A nanobody against a bacterial STAS domain protein, one variant at a time

A histidine on a helix is the landmark of this site on a bacterial STAS domain-containing protein. Its ring can pack against other side chains or form hydrogen bonds, and nearby runs the target's N-terminal strand. The binder is a nanobody of 124 residues. Every structure and binding effect described here is a computational prediction, not a measurement.

Target sequence: MFRVKQVRDVSVIDTEGELSRNNMHIFENILEHLSQSDCRNVVLNLGKLRHLDYRLVQRIVDRVIQFQCDGGDLKMANASMYIRQILQAMGVEEEMYGTVEEALLSFLQGEPSGELQ

Starting nanobody: QVQLQESGGGLVQAGGSLRLSCAASGRTFSILNMGWFRQAPGKEREFVAAVSLVDGSTYYADSVKGRFTISRDNAKNTVFLQMNSLKPEDTAVYYCAGANNVDDPRVEENYDYWGKGTQVTVSS

Predicted structure:
């Protein structure tokens, strides 16, 4: 299950249940929709994700790289210990944020001090 | 916030046509499905048509299939409902709705944003 929220110019994708071969295409279509809507900054909220097919990790990384090459970023946040261990075992080196709020704040670090959320 | 504004309603003779528009404004990045619902006086609000902004799939209630067509503009900020071969039974307030999820777009409870509605009246 996927839900999208907006926080300023950042899209937050909430994931729930599993990310598997059966629904990976839905996730990728959401990312393409956001890209076509000129949304360059995305947070993937893993907080309710209970299962991740490890064979999909490289496809997720490929999408992170795609967003970075396009001038934005696809950041991961709020992963459980179980999900974090899968990502780490598959060699994910990208920063994983403890909370969605921390990931959102990371998009502001290049901004002048005092900018509000 | 997302705001939805319907337009294009009015009075039309049976057999005629109307085109409804729904303009989405505000932070529209999160809208993944858009749909039309209608409510006749004294009846429950019912599903009419929907379109996925993610893959372009369309959905229609059986009562409007072949007569109504849902479409969207290239910017995905406006959705249209072309209503042909209108019948007096189509008389209702038509509501535009938007969902920030990919759940079944025929289910009213899956929608997060609603317009105020536009009246369509079909005279015999």
């Amino acid at each position: 299950m996927f839900r999208v929220k907006q926080v300023r110019d950042v899209s937050v994708i909430d994931t729930e249940g599993e990310l598997s071969r059966n629904n990976m295409h839905i996730f990728e279509n959401i990312l393409e929709h956001l890209s076509q809507s000129d949304c360059r900054n995305v947070v993937l909220n893993l907080g309710k994700l209970r299962h991740l097919d490890y064979r999909l990790v490289q496809r997720i990384v490929d999408r992170v790289i795609q967003f970075q090459c396009d001038g934005g970023d696809l950041k991961m946040a709020n992963a459980s210990m179980y999900i974090r261990q899968i990502l780490q075992a598959m060699g994910v080196e990208e920063e994983m944020y403890g909370t969605v709020e921390e990931a959102l704040l990371s998009f502001l670090q290049g901004e002048p001090s005092g900018e509000l959320q | 916030q997302v705001q939805l504004q319907e337009s294009g309603g009015g009075l039309v003779q049976a057999g005629g046509s109307l085109r409804l528009s729904c303009a989405a404004s505000g932070r529209t990045f999160s809208i993944l499905n858009m749909g039309w619902f209608r409510q006749a006086p004294g009846k429950e609000r019912e599903f009419v048509a929907a379109v996925s902004l993610v893959d372009g799939s369309t959905y229609y209630a059986d009562s409007v299939k072949g007569r109504f067509t849902i479409s969207r503009d290239n910017a995905k900020n406006t959705v249209f409902l072309q209503m042909n071969s209108l019948k007096p039974e189509d008389t209702a307030v038509y509501y535009c709705a938007g969902a920030n999820n990919v759940d079944d777009p025929r289910v009213e409870e899956n929608y997060d944003y609603w317009g105020k509605g536009t009246q369509v009246t079909v005279s015999s």

Residues are numbered sequentially along each chain, not by an antibody scheme. At the start, the binder's CDR1 spans the target's strand and helix, including that histidine, H33. CDR2 rests on the helix, and CDR3 lies mainly along the strand. Each variant is made from the best design so far, called the working design, and compared with it.

Is a colleague right to expect the S30N variant to bind more poorly than the starting nanobody? Result: No, predicted binding is comparable, and S30 stays. This CDR1 serine packs against target V4, and asparagine does the same. The longer polar side chain finds no new partner.

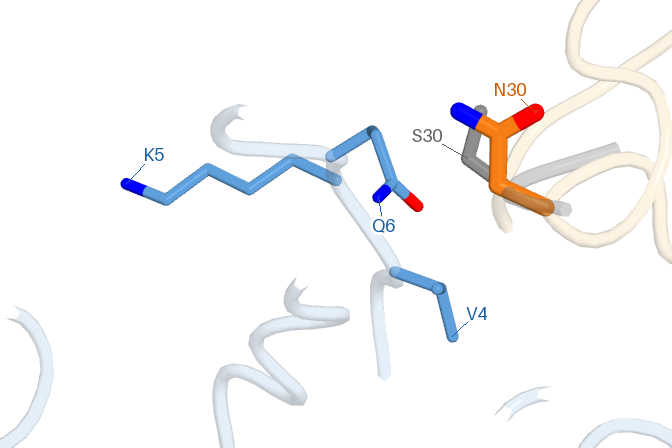
S30N beside target V4, K5 and Q6, with the old side chain in gray, the new one in orange and target residues in blue. Throughout, dashed lines are the polar contacts of just the one model drawn; some don't hold up in repeat predictions, and the text doesn't count them.

Is binding predicted to be better after F29A, or not? Result: Better, by a wide margin, and F29A enters the working design. The CDR1 phenylalanine lies against target Q6, S37 and C39. Alanine gives up those contacts, but position 29 gains a backbone hydrogen bond to target H33. The ring may have kept the loop from settling against the helix.

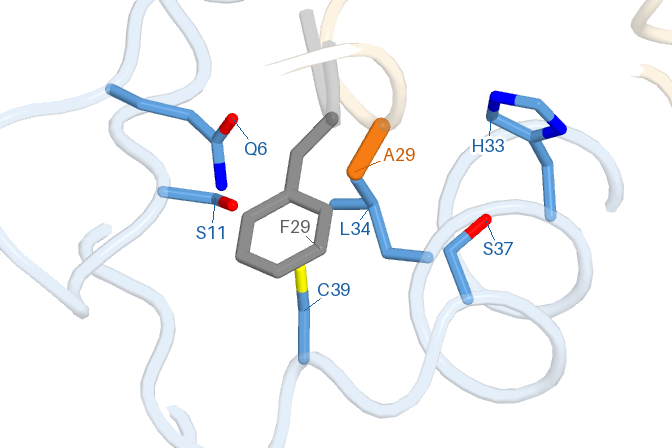
F29A with target Q6, S11, H33, L34, S37 and C39.

Which is expected to bind more strongly, S30V/I31E/N100W or the working design? Result: The working design, by far. In it, S30 touches target V4, the I31 backbone hydrogen-bonds to target H33, and N100 in CDR3 pairs backbone to backbone with target V4. The variant cannot be placed reliably on the target. A new charge or a bulky ring could disturb these contacts, but no single substitution can be blamed.

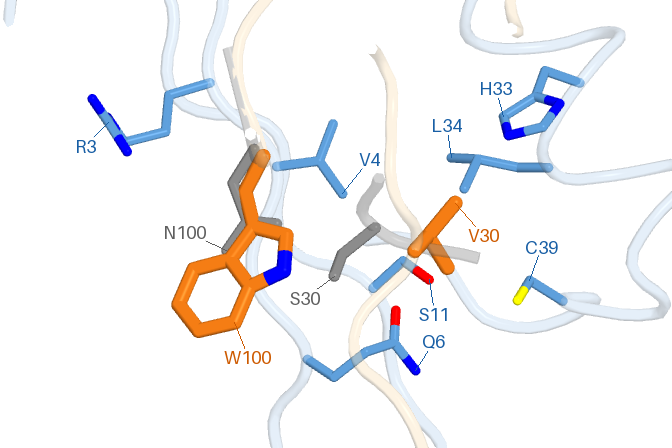
The S30V and N100W substitutions with target R3, V4, Q6, S11, H33, L34 and C39.

What happens to binding in the L32Y variant? Result: It is predicted to fall sharply, so L32 stays. This CDR1 leucine bridges two hydrophobic target residues, V4 on the strand and I30 on the helix. With tyrosine, no trustworthy binding arrangement emerges. Its rigid ring and polar tip probably suit that space poorly.

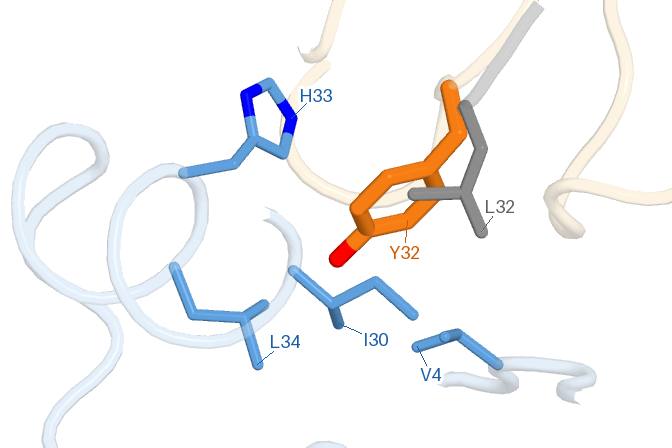
L32Y with target V4, I30, H33 and L34.

Is it true that L32I is expected to bind more poorly than the working design? Result: Yes, predicted binding is weaker, and leucine is kept. Isoleucine still touches target V4 but loses target I30, although binder V54 gains contact with target H33. Leucine and isoleucine are isomers, so shape seems to matter: branching next to the backbone may prevent the side chain from spanning strand and helix.

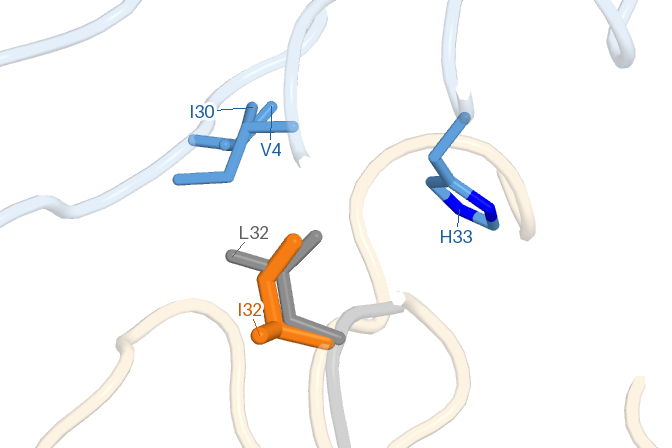
L32I with target V4, I30 and H33.

Does V54I improve binding, or not? Result: It does in the prediction, and the working design becomes F29A/V54I. Valine at this CDR2 position packs against target N29 and I30. Isoleucine keeps both and also reaches target H33. Its extra carbon plausibly covers more of the helix surface without upsetting the existing fit.

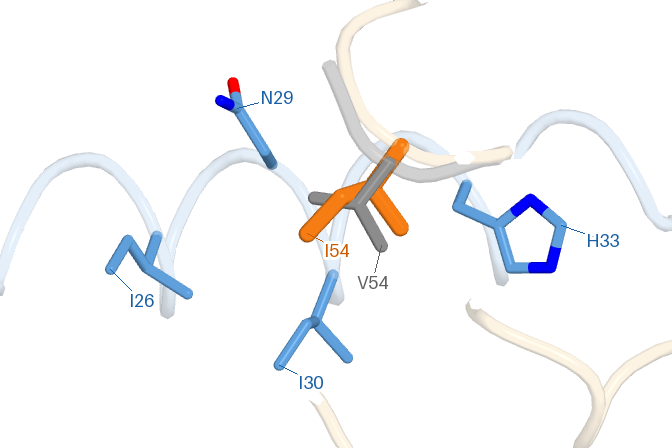
V54I with target I26, N29, I30 and H33.

How does A29T rank against the working design? Result: The working design is predicted to bind more strongly, so alanine remains. Threonine hydrogen-bonds to target Q6 and rests against target S37, but the backbone bond from position 29 to target H33 disappears. Even a modestly larger side chain may shift the loop at a cost that the new contacts do not repay.

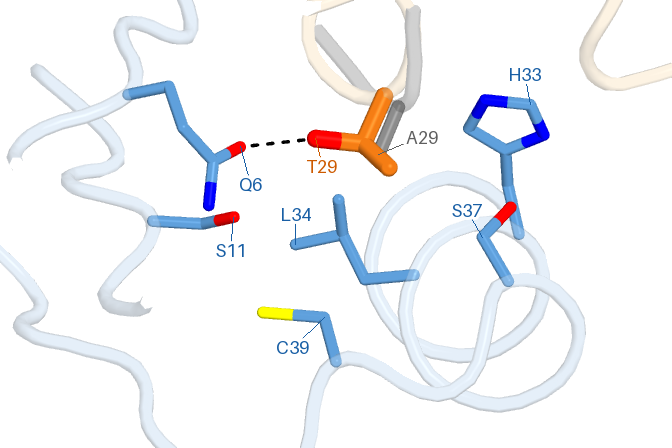
A29T with target Q6, S11, H33, L34, S37 and C39.

What does I31L do to binding? Result: Predicted binding stays put, and I31 is retained. Both residues hydrogen-bond to target H33 through the backbone, and neither side chain packs on the target. That would explain why an exchange of isomers makes so little difference at this CDR1 position.

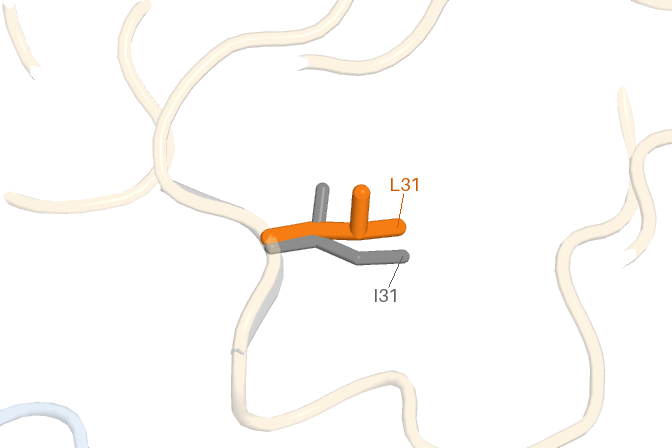
I31L, with no target residue close enough to be drawn.

Would a colleague be right to predict poorer binding for S30M? Result: No, the two are computed to bind comparably, and serine stays. Methionine extends the contact from target V4 to K5 and Q6. Touching more of the strand brings no evident benefit, perhaps because restraining a flexible side chain offsets the added packing.

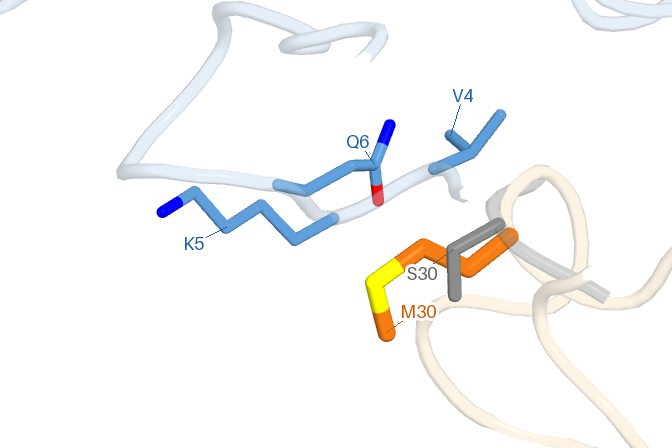
S30M with target V4, K5 and Q6.

Is binding better after L53G, or not? Result: Not better. It is predicted to be worse, and L53 is kept. Leucine and glycine at this CDR2 position both only graze target H33, so the contacts do not explain the loss. Glycine may loosen the loop that carries binder I54.

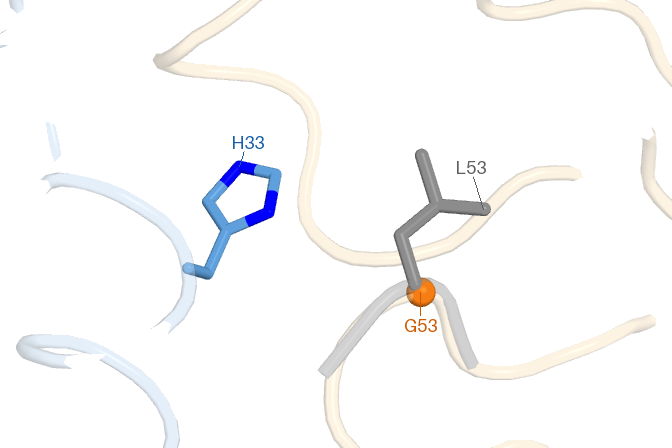
L53G with target H33.

Which binds more strongly in the prediction, N101W or the working design? Result: The working design, by a large margin. N101 in CDR3 lies against target R3. Tryptophan keeps that contact and adds target M1, but neighboring binder V102 loses its backbone-to-backbone hydrogen bond with target F2. The large ring seems to pry the loop out of its pairing with the strand.

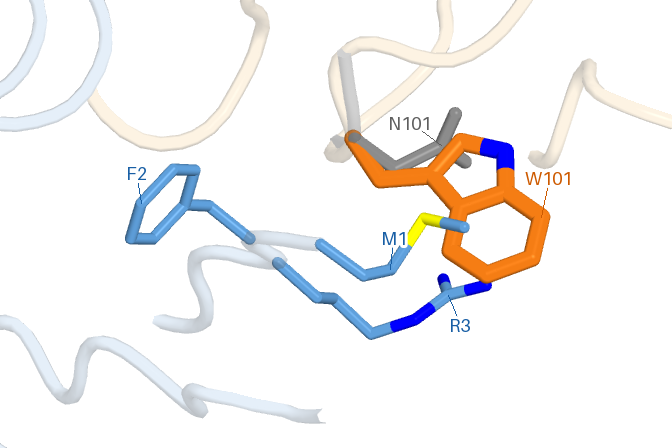
N101W with target M1, F2 and R3.

What becomes of binding in the I31F variant? Result: It is expected to drop steeply, so isoleucine stays. The backbone bond to target H33 survives, and the ring adds no target contact. Meanwhile binder R27 loses its hydrogen bond to the backbone of target Q6. A position that accepts leucine may lack room for a ring, with the strain showing elsewhere in CDR1.

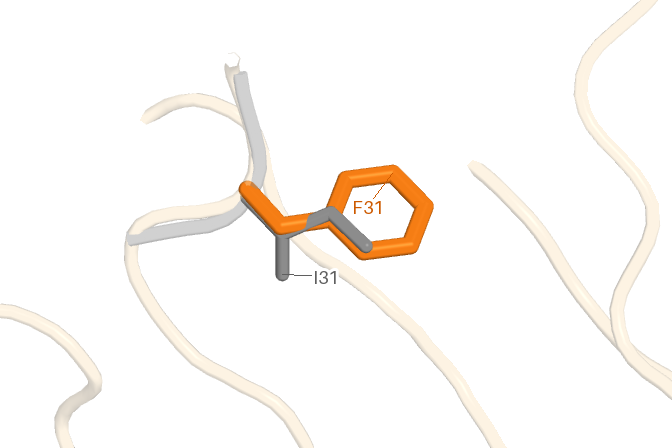
I31F, with no target residue near enough to appear.

Is it true that A29H is predicted to bind more poorly than the working design? Result: Yes, it is, and alanine is kept. Histidine preserves the backbone bond to target H33, adds a hydrogen bond to the backbone of target S37, and packs against target S37 and C39. These contacts alone do not account for the decline. Phenylalanine, threonine and histidine all trail alanine, which suggests that small size is what counts here.

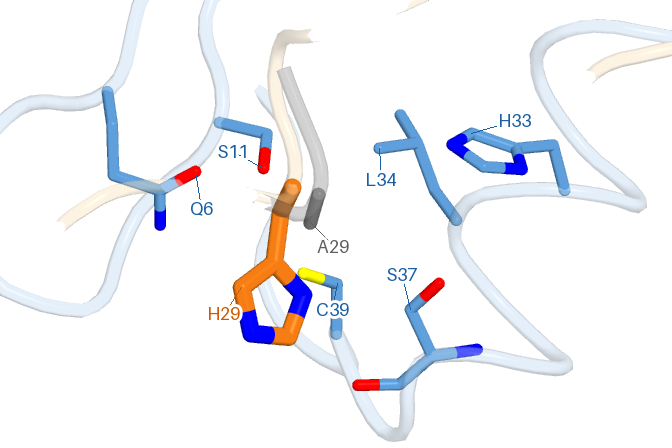
A29H with target Q6, S11, H33, L34, S37 and C39.

Does S30T/I31V/D103R bind better, or not? Result: Better, as modelled, and all three substitutions join F29A/V54I in the working design. T30 touches target V4, K5 and Q6, where serine touches only V4. V31 keeps the backbone bond to target H33. In CDR3, D103 only brushes target M1, whereas R103 packs against it, despite bringing a positive charge near target R3. Closer packing along the strand may outweigh that repulsion, but the credit cannot be divided among the three.

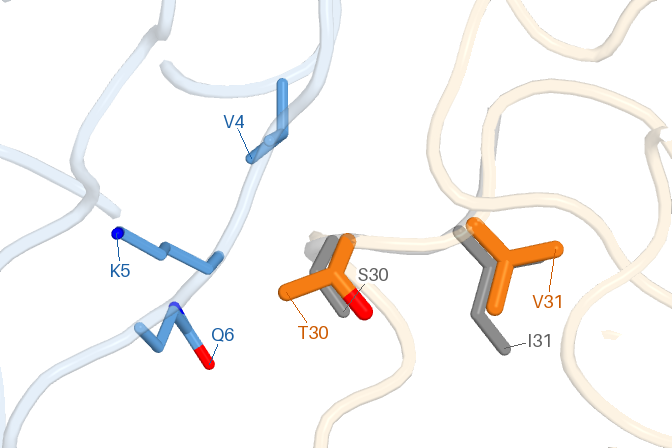
The S30T and I31V substitutions with target V4, K5 and Q6.

How does V31L/L53P/N100G rank against the working design? Result: The working design is predicted to be far stronger and stays. L31 keeps the backbone bond to target H33, while P53 loses leucine's faint contact with it. G100 still pairs with the backbone of target V4 but lacks asparagine's hydrogen bond and packing with target R3.

Other contacts shift too. Binder I54 leaves target H33, gaining contact with target I26 and a backbone bond to target N29. Binder R27 reaches target R8, and binder R103 is no longer close to target R3. Leucine is tolerated at 31 in an earlier variant, so proline and glycine are the likelier causes, though neither is tested alone.

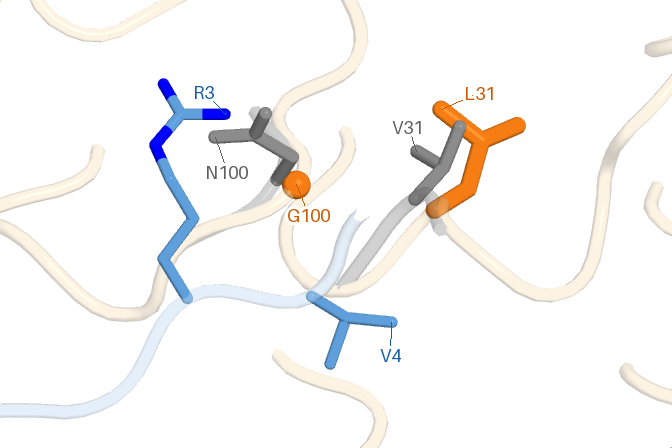
The N100G and V31L substitutions with target R3 and V4.

What happens to binding in the L32F variant? Result: Predicted binding goes down greatly, and leucine remains. In place of its packing against target V4 and I30, there is no dependable placement of the binder. Phenylalanine lacks tyrosine's hydroxyl yet fares similarly, so the ring itself is probably the obstacle.

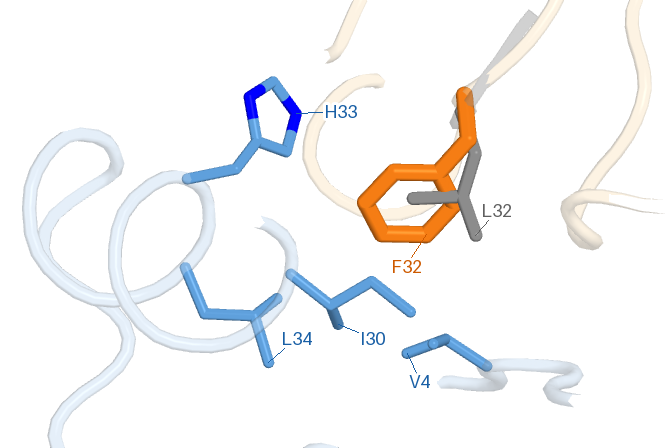
L32F with target V4, I30, H33 and L34.

The best design overall is F29A/S30T/I31V/V54I/D103R. It is predicted to bind far better than the starting nanobody, and its interface is modelled with confidence.

Final sequence: QVQLQESGGGLVQAGGSLRLSCAASGRTATVLNMGWFRQAPGKEREFVAAVSLIDGSTYYADSVKGRFTISRDNAKNTVFLQMNSLKPEDTAVYYCAGANNVRDPRVEENYDYWGKGTQVTVSS

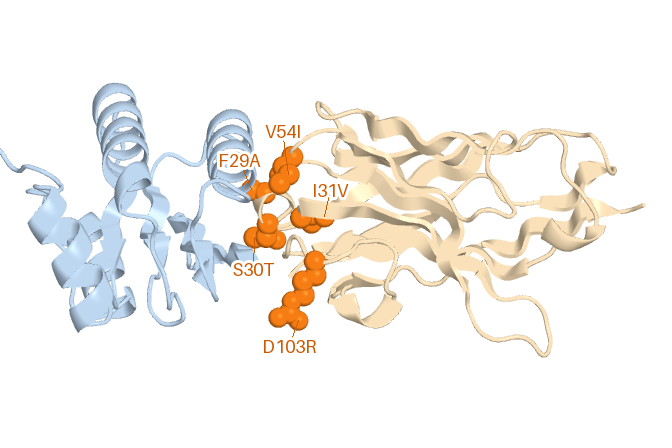
The whole final complex, with the target in pale blue, the binder in pale orange and side chains that differ from the start as orange spheres.

What does this target want from a binder? Around its helix, the predictions favor a close fit: alanine at binder position 29, a moderate aliphatic side chain at 31, and backbone hydrogen bonds from both to target H33. They favor leucine at 32 to bridge target V4 and I30, and isoleucine at 54 to cover target N29, I30 and H33, with L53 retained beside it.

Along the target's strand, the favored design pairs the backbones of binder N100 and V102 with target V4 and F2. Binder N100 hydrogen-bonds to target R3, N101 packs against it, and D112 supplies a salt bridge, while binder R27 bonds to the backbone of target Q6. Binder position 30 accepts varied side chains, and T30, V31 and R103 are supported only as a group.

The predictions argue against larger residues at binder position 29, aromatic rings at 31, 32 and 101, isoleucine at 32 and glycine at 53. On this surface, they often favor preserving the fit of the loops over adding contacts.